# Tuning a minibinder against an AraC family transcriptional regulator

Target, an AraC family transcriptional regulator or one domain of it: MPGSLAPHHLQQALELLLDNRDTPMAIIEIALACNLTRSHFSRAFKLSTGLSPLAWRLKARLEKAKKLLATSLSLTEVGLEAGFCDQSHFTKTFTRLAGMTPKAWRAEQVNGSSQSPY

Starting design, a 93-residue minibinder: MKKLSEEKAFYILSTLLKSKGYNDDEIDYVADAIDDAAEKTGDKEVAIDAGINAVIELDSDFTKEDLKKAFENNKGYSEEEAKEKFKKFMKIA

The two are predicted to dock like this:
């Protein structure tokens, strides 16, 4: 019966969605690791978490990117460390979800420390 | 002719994208567009159209005619056959 994910499959899926390996697993691969079809996994994951697997993964990547934007890492490094495939994809996705570019986000957070005029 | 499902459409569209070198993030984007539209409307044709539009958004060289022709060219395949064709591209690390 299609329903929410079993607890061990949910834990496995969340770990794989968050994995910072050089080549993150595609969502269809995660579904197959849970012995589910893609569509069944998507529905079951959404029942368990309230979000589609892609939306959940992107939310997690966005939050990680926001933390990294508070460091001295370049925008390219931030995008890769947050799990995006390249800076162009990172910038487009971040802007769509956060409402401003990563560069603008970084500038807004740094200005809050109000230190050197220069 | 065999029935076009959301899943068959997903596999056909995704195979096309993978054959042009698109990565797994773009495949996941198409899947999410289909799934979201299916959930919100309960309408298979709207969901498939959302997948078509997602592909065109990723690669503007595609037209709706191209993608509908791809569905027509695959009407002799079952959903499982379309899935197996797609799986040949999954081995890329």
């Amino acid at each position: 019966m299609p329903g929410s994910l079993a607890p061990h499959h949910l834990q496995q899926a969340l770990e794989l969605l968050l994995d910072n390996r050089d080549t993150p697993m595609a969502i269809i691969e995660i579904a197959l690791a849970c012995n589910l079809t893609r569509s069944h996994f998507s529905r079951a994951f959404k029942l368990s978490t309230g979000l589609s697997p892609l939306a959940w993964r992107l939310k997690a990547r966005l939050e990680k990117a926001k933390k990294l934007l508070a460091t001295s890492l370049s925008l390219t490094e931030v995008g890769l460390e947050a799990g995006f495939c390249d800076q162009s994809h990172f910038t487009k996705t971040f802007t769509r979800l956060a409402g401003m570019t990563p560069k603008a986000w970084r500038a807004e957070q740094v200005n809050g420390s109000s230190q050197s005029p220069y | 002719m065999k029935k076009l499902s959301e899943e068959k459409a997903f596999y056909i569209l995704s195979t096309l994208l993978k054959s042009k070198g698109y990565n797994d993030d773009e495949i996941d984007y198409v899947a999410d567009a289909i799934d979201d539209a299916a959930e919100k409307t309960g309408d298979k044709e709207v969901a498939i159209d959302a997948g078509i539009n997602a592909v065109i958004e990723l690669d503007s060289d595609f037209t709706k005619e191209d993608l509908k022709k791809a569905f027509e060219n695959n009407k002799g395949y079952s959903e499982e056959e379309a899935k197996e064709k797609f799986k040949k591209f999954m081995k890329i690390a």

The site was a largely helical surface on the target, with hydrophobic Ile27, Ile28 and Leu54 set among basic Arg38, Lys46 and Arg61. The binder laid its acidic helix 2 across this surface, with helices 1 and 5 adding contacts. All structures and binding effects here are a prediction model's estimates, not measurements.

Each variant was built on the best design so far, the parent sequence, and compared with it. Mutations always refer to the binder.

## D24R, D28V and M90V

In helix 2, Asp24 rested on target Ala26, close to the like charge of Glu29, while Asp28 lay against target Ile27 and hydrogen-bonded to its backbone. Met90, in helix 5, touched target Glu29.

The variant came out far behind in the prediction and could not be placed reliably. Valine cannot supply the hydrogen bond of Asp28, which is one plausible cause among the three mutations.

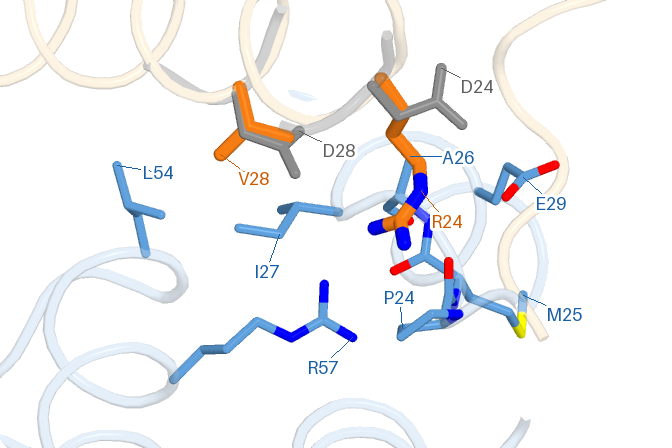
D28V and D24R overlaid on the parent's pose near target Ala26, Ile27 and Glu29, with old side chains gray, new ones orange and target residues blue. Throughout, dashed lines are the polar contacts of just the one model drawn; the text follows the consensus of the predictions, so the two can differ.

## E7L and D25L

Leucines replaced two salt-bridge partners: Glu7 in helix 1, paired with target Arg38, and Asp25 in helix 2, paired with target Arg61.

By the score this was far inferior, and the binding mode became uncertain. Leaving two arginines without those counter-charges was probably too costly.

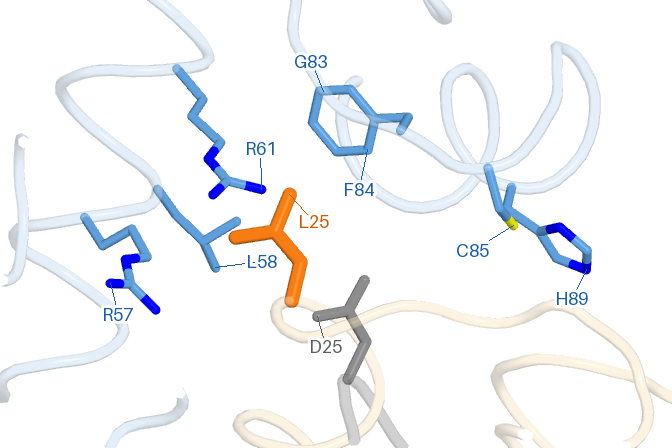
D25L beside target Leu58, Arg61 and His89.

## E7N and E39N

Here Glu7 and Glu39 became shorter, neutral amides. They had formed salt bridges with target Arg38 and Lys46, respectively, the latter from helix 2.

The prediction put the variant far behind, with no dependable arrangement of the chains. Asparagine is polar, but presumably lacked the charge and reach these basic partners called for.

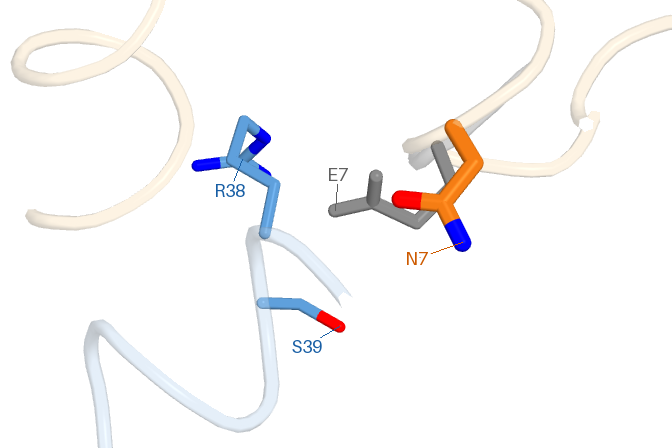
E7N overlaid on the parent's pose, by target Arg38 and Ser39.

## D32N, M90F and A93F

Asp32, midway along helix 2, hydrogen-bonded to target Ser52 and leaned on Leu54. Met90 lay against target Glu29, and the binder's terminal Ala93 had no lasting contact.

This combination was far inferior by the score and yielded no trustworthy complex. Asparagine keeps roughly the shape of aspartate, so the lost charge or the two bulky rings seem likelier explanations.

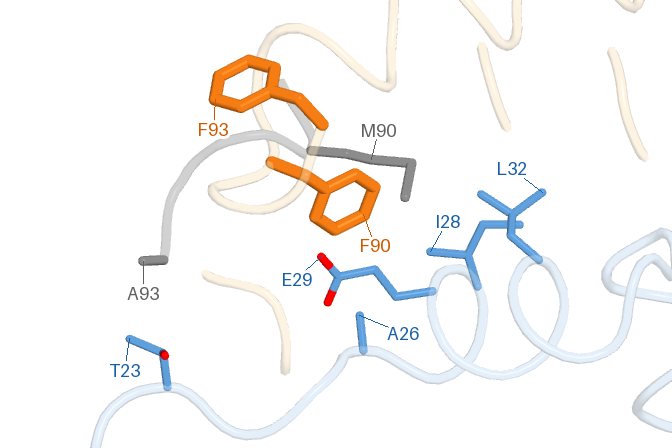
M90F and A93F near target Ile28, Glu29 and Leu32.

## A31G and K87L

Ala31 in helix 2 sat against target Arg38, whereas Lys87 in helix 5 made no consistent contact with the target.

The variant came out ahead in the prediction and became the parent sequence. Gly31 only grazed Arg38, Leu87 reached target Leu32, and the binder's Glu7 gained hydrogen bonds to the side chain and backbone of target Ser39. Removing a methyl may have let the helices settle closer, while leucine offered a hydrophobic partner. Either could account for the gain.

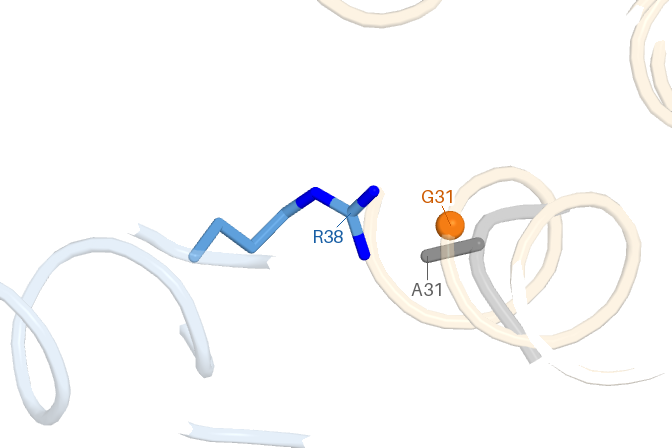
A31G next to target Arg38.

## E7L and D25G

Glu7 now engaged both Arg38 and Ser39 on the target, and Asp25 still paired with target Arg61.

Replacing them left the variant far behind in the prediction, its position unresolved. The same two salt-bridging groups were removed as with E7L and D25L, and glycine may also have loosened helix 2. Because both variants contained E7L, neither revealed much about position 25 alone.

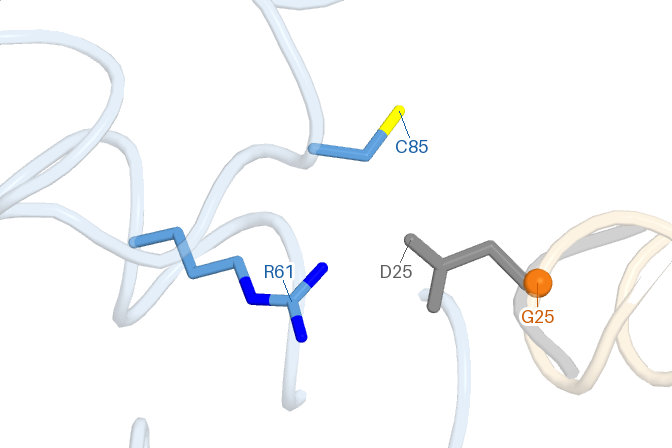
D25G overlaid on the parent's pose, near target Arg61 and Cys85.

## E7Y and D32N

These mutations neutralized Glu7, the partner of target Arg38 and Ser39, and Asp32, which contacted target Ser52 and Leu54.

The result was far inferior by the score, with no credible docking. Tyrosine can stack on arginine but cannot balance its charge. Both positions had also been neutralized in earlier losing variants, suggesting that one or both needed an acid.

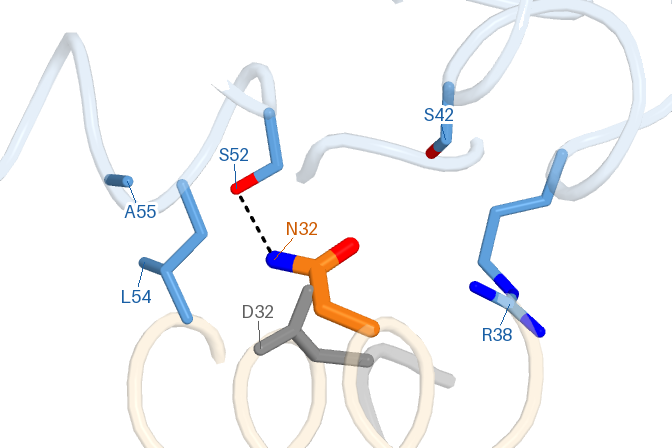
D32N among target Ser42, Ser52 and Leu54.

## D24F and D28V

Two hydrophobic residues went into helix 2. Asp24 had touched target Ala26 near Glu29, and Asp28 in this parent rested on target Ile27 and Leu54.

The variant fell far behind in the prediction and found no well-defined position. D28V was shared with the first variant and is a suspect, particularly as valine is a poor helix former. Both variants, however, also put a large residue at 24.

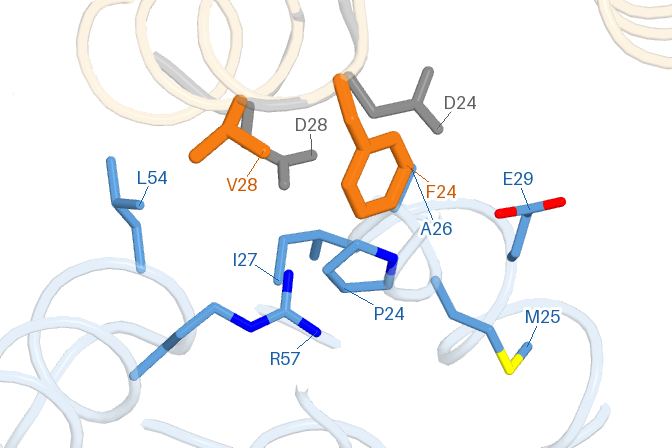
D24F and D28V overlaid on the parent's pose, near target Ala26, Ile27 and Leu54.

## F10Y and D24S

Phe10 in helix 1, which lay against target Arg38, gained a hydroxyl. Asp24, on target Ala26 and near Glu29, became a small neutral residue.

This variant was superior by the score, and both mutations were carried forward. Tyr10 and Ser24 kept the old packing partners, but the like-charge pairing with Glu29 was gone. The binder's Asp25 now touched target His89, and its Asp36 formed a salt bridge with target Lys46, although Glu7 lost its hydrogen bond to the side chain of target Ser39. Relief of repulsion is an attractive explanation, but F10Y may have contributed.

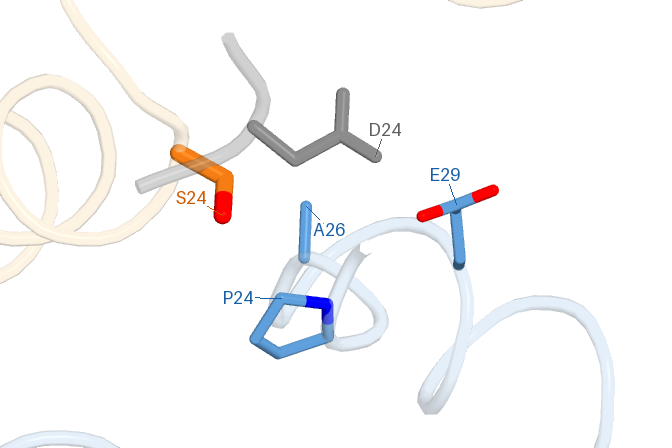
D24S beside target Pro24, Ala26 and Glu29.

## D25Y, F86L and L87F

Asp25 formed a salt bridge with target Arg61 and a hydrogen bond with His89. In helix 5, Phe86 touched target Ile28, and Leu87 touched Ile28 and Leu32.

The prediction placed this variant ahead, making it the new parent sequence. Tyr25 gave up the salt bridge and lay across target Leu54, Leu58 and His89. Phe87 rested on Ile28, from which Leu86 largely withdrew. The binder's Ser24 gained a hydrogen bond to the backbone of target Pro24, its Ile27 and Asp28 met target Ala26, and its Asp36 lost the bridge to target Lys46. Covering a hydrophobic patch with a ring probably outweighed the lost ion pairs, though the helix 5 swap could share the credit.

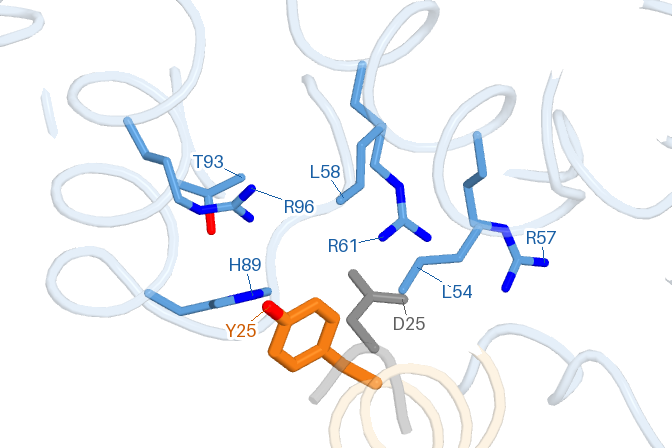
D25Y among target Leu54, Leu58, Arg61 and His89.

## Y25D and M90R

Tyr25, on target Leu54, Leu58 and His89, reverted to aspartate. Met90, on target Ile28 and Glu29, became arginine.

The variant was inferior by the score. Asp25 recovered the bridge to target Arg61, but Arg90 found no steady partner, even in Glu29. New hydrogen bonds joined the binder's Gly31 backbone to target Arg38 and its Asp35 to target Ser42, while Ser24 lost its bond to target Pro24. The new polar contacts apparently did not make up for the packing lost at 25 and 90.

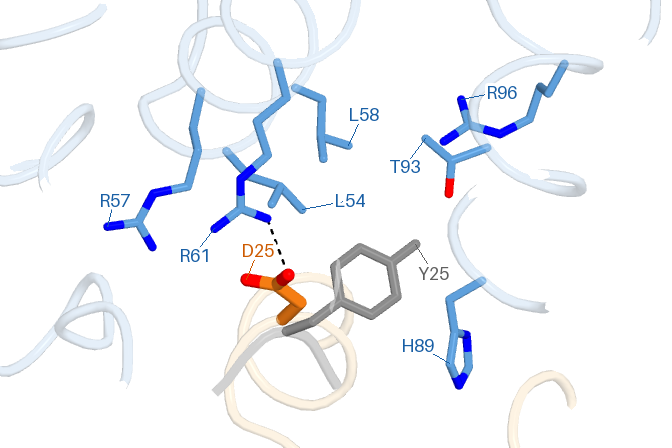
Y25D near target Leu54, Leu58, Arg61 and His89.

## N23S, D32I and M90Y

Asn23, in the loop before helix 2, had no regular contact. Asp32 hydrogen-bonded to target Ser52 beside Leu54, and Met90 covered target Ile28 and Glu29.

Together the mutations came out far behind in the prediction, leaving the complex ill-defined. Isoleucine might suit Leu54 but cannot bond to Ser52, and a rigid tyrosine may fit less easily than methionine.

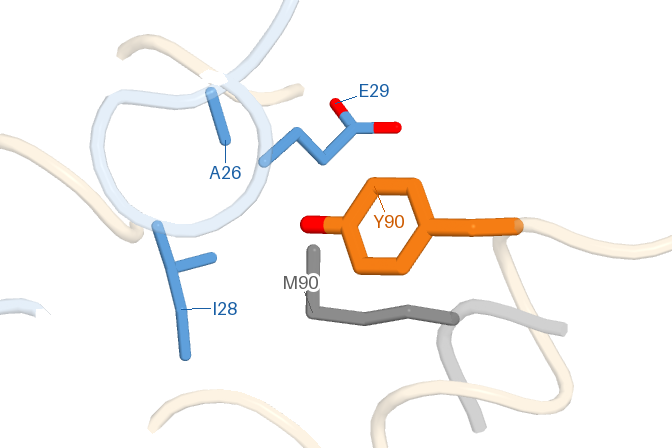
M90Y by target Ala26, Ile28 and Glu29.

## Y25V, D28S and Y29G

Three helix 2 side chains shrank. Tyr25 covered target Leu54, Leu58 and His89, and Tyr29 also touched Leu54. Asp28 lay against target Ala26, Ile27 and Leu54, with a hydrogen bond to the Ile27 backbone and a salt bridge to Arg57.

Far inferior by the score, the variant could not be docked with any certainty. It probably lost too much at once: two rings over Leu54, a central charge and some helix stability.

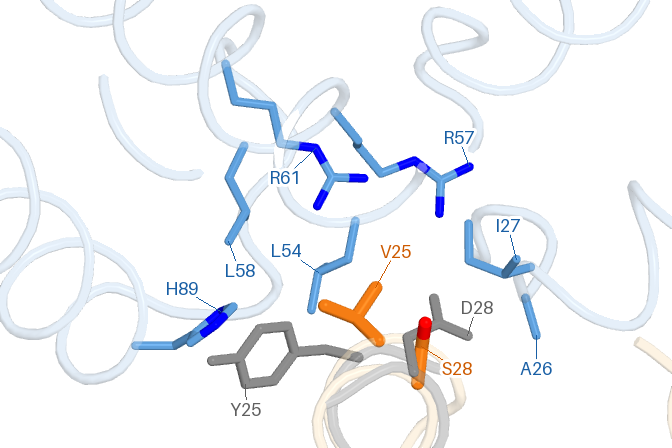
D28S and Y25V overlaid on the parent's pose, near target Ile27, Leu54, Arg57 and Leu58.

## I27W and D35R

In helix 2, the binder's Ile27 touched target Ala26, and Asp35 formed a salt bridge with target Arg38.

This pair landed far behind in the prediction, without a reliable binding mode. Arginine facing Arg38 would turn attraction into repulsion, and tryptophan may have been too large beside Ala26.

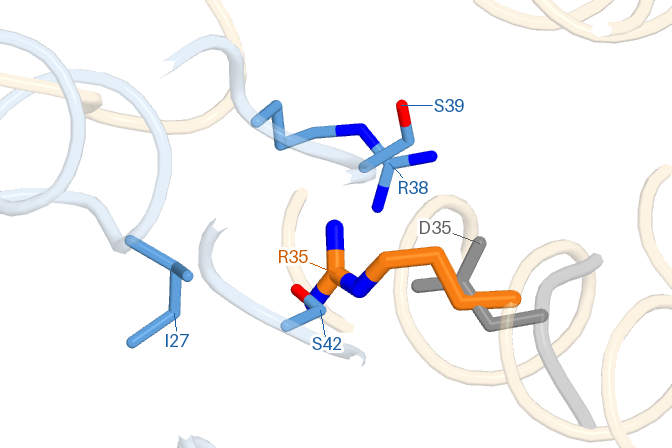
D35R overlaid on the parent's pose, by target Arg38, Ser39 and Ser42.

## S24D and G31A

Both mutations restored starting residues. Ser24 hydrogen-bonded to the backbone of target Pro24 and touched Ala26, while Gly31 just brushed target Arg38.

The double reversion was far inferior by the score, and its placement was uncertain. The starting design had accommodated both residues, so the evolved interface may have left less room for a methyl at 31 or for an acid near target Glu29. At least one of Ser24 and Gly31 evidently mattered.

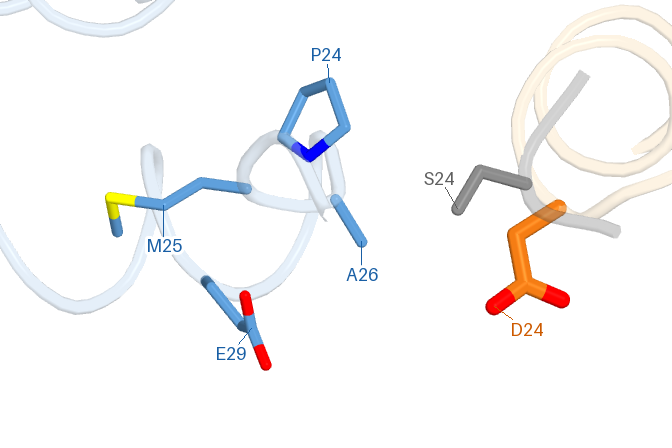
S24D near target Pro24, Ala26 and Glu29.

## D32Y and M90K

A large ring replaced Asp32, at target Ser52 and Leu54, and lysine replaced Met90, at target Ile28 and Glu29.

The prediction left this variant far behind and gave no convincing complex. Lysine could in principle pair with Glu29, but arginine had not done so. Since the M90R variant had stayed docked, losing the compact acid at 32 seems the likelier cause.

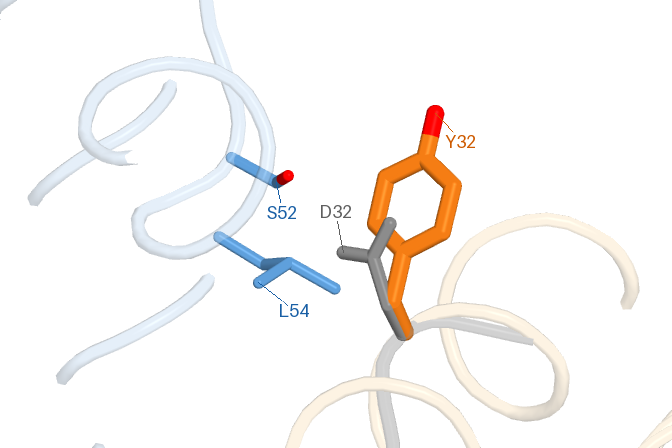
D32Y overlaid on the parent's pose, beside target Ser52 and Leu54.

## Y11E and Y29F

Tyr11 in helix 1, which rested on target Ile28, became an acid. Tyr29, on target Leu54, lost only its hydroxyl.

By the score the variant was far inferior, and no clear docking emerged. Putting a charge against Ile28 looks like the harsher change, although the tyrosine hydroxyl at 29 was never tested alone.

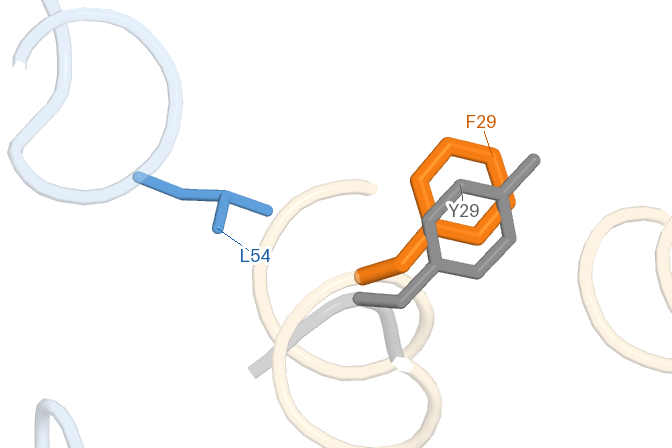
Y29F next to target Leu54.

## Y10E, Y29F and D32W

Tyr10 lay on target Arg38, Tyr29 on target Leu54, and Asp32 bridged target Ser52 and Leu54.

The variant came out far behind in the prediction. Glu10 formed a salt bridge with Arg38, but the binder's Glu7 lost its own, so one pair merely replaced another. Trp32 touched target Leu54 and Arg96 without the Ser52 hydrogen bond, while Phe29 scarcely reached either and Tyr25 left Leu54. The bulky indole may have displaced the neighbouring rings.

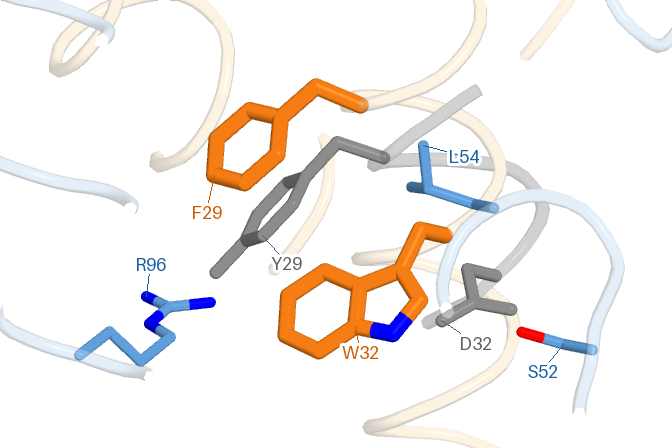
D32W and Y29F near target Ser52, Leu54 and Arg96.

## Y10W and Y29R

Tyr10, against target Arg38, grew to tryptophan, and Tyr29, against target Leu54, became arginine.

This too was far inferior by the score. Trp10 reached target Ile28 as well as Arg38, and Arg29 still touched Leu54 but sat near the like charge of target Arg96. The binder's Glu7 lost its hold on Arg38, and Ser24 lost its bond to target Pro24. Repulsion at 29 and crowding at 10 could each have disturbed those contacts.

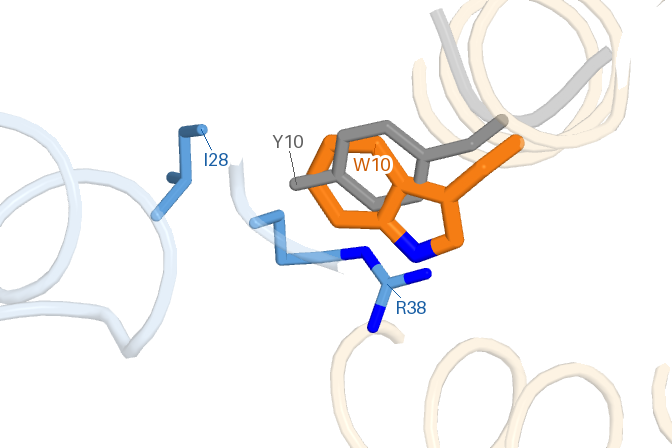
Y10W between target Ile28 and Arg38.

## The resulting design

The best design was the variant made with D25Y, F86L and L87F: MKKLSEEKAYYILSTLLKSKGYNSYEIDYVGDAIDDAAEKTGDKEVAIDAGINAVIELDSDFTKEDLKKAFENNKGYSEEEAKEKLFKFMKIA

Relative to the start it carried F10Y, D24S, D25Y, A31G, F86L and K87F. It came out far ahead of the starting design in the prediction, with a confidently modelled interface.

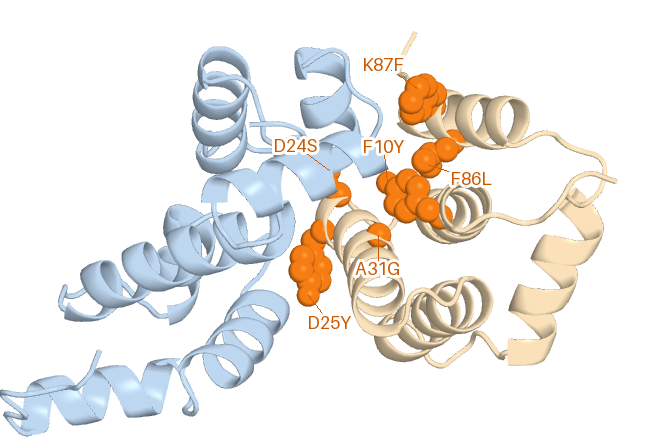
The whole final complex, target pale blue and binder pale orange, with side chains that differ from the start as orange spheres.

## What this target wants

The predictions favored acids at specific binder positions: Glu7 and Asp35 for target Arg38, Glu39 for Lys46, Asp28 for Arg57 and the Ile27 backbone, and Asp32 for Ser52. Every variant that replaced one of these fell far behind, although each also carried other mutations.

Around the acids, the predictions favored aromatic and hydrophobic cover. Binder Tyr25 and Tyr29 covered target Leu54, with Tyr25 extending to Leu58 and His89 in place of a salt bridge to Arg61. Binder Tyr11, Phe87 and Met90 surrounded target Ile28, and Tyr10 lay against Arg38. Small residues were preferred at binder positions 24 and 31, namely neutral serine near target Glu29 and glycine beside Arg38.

On this predicted evidence, a binder should avoid positive charges facing target Arg38 or Arg96, an acid close to Glu29, charged replacements for the residues covering Ile28, and bulky side chains at its own positions 24 and 32.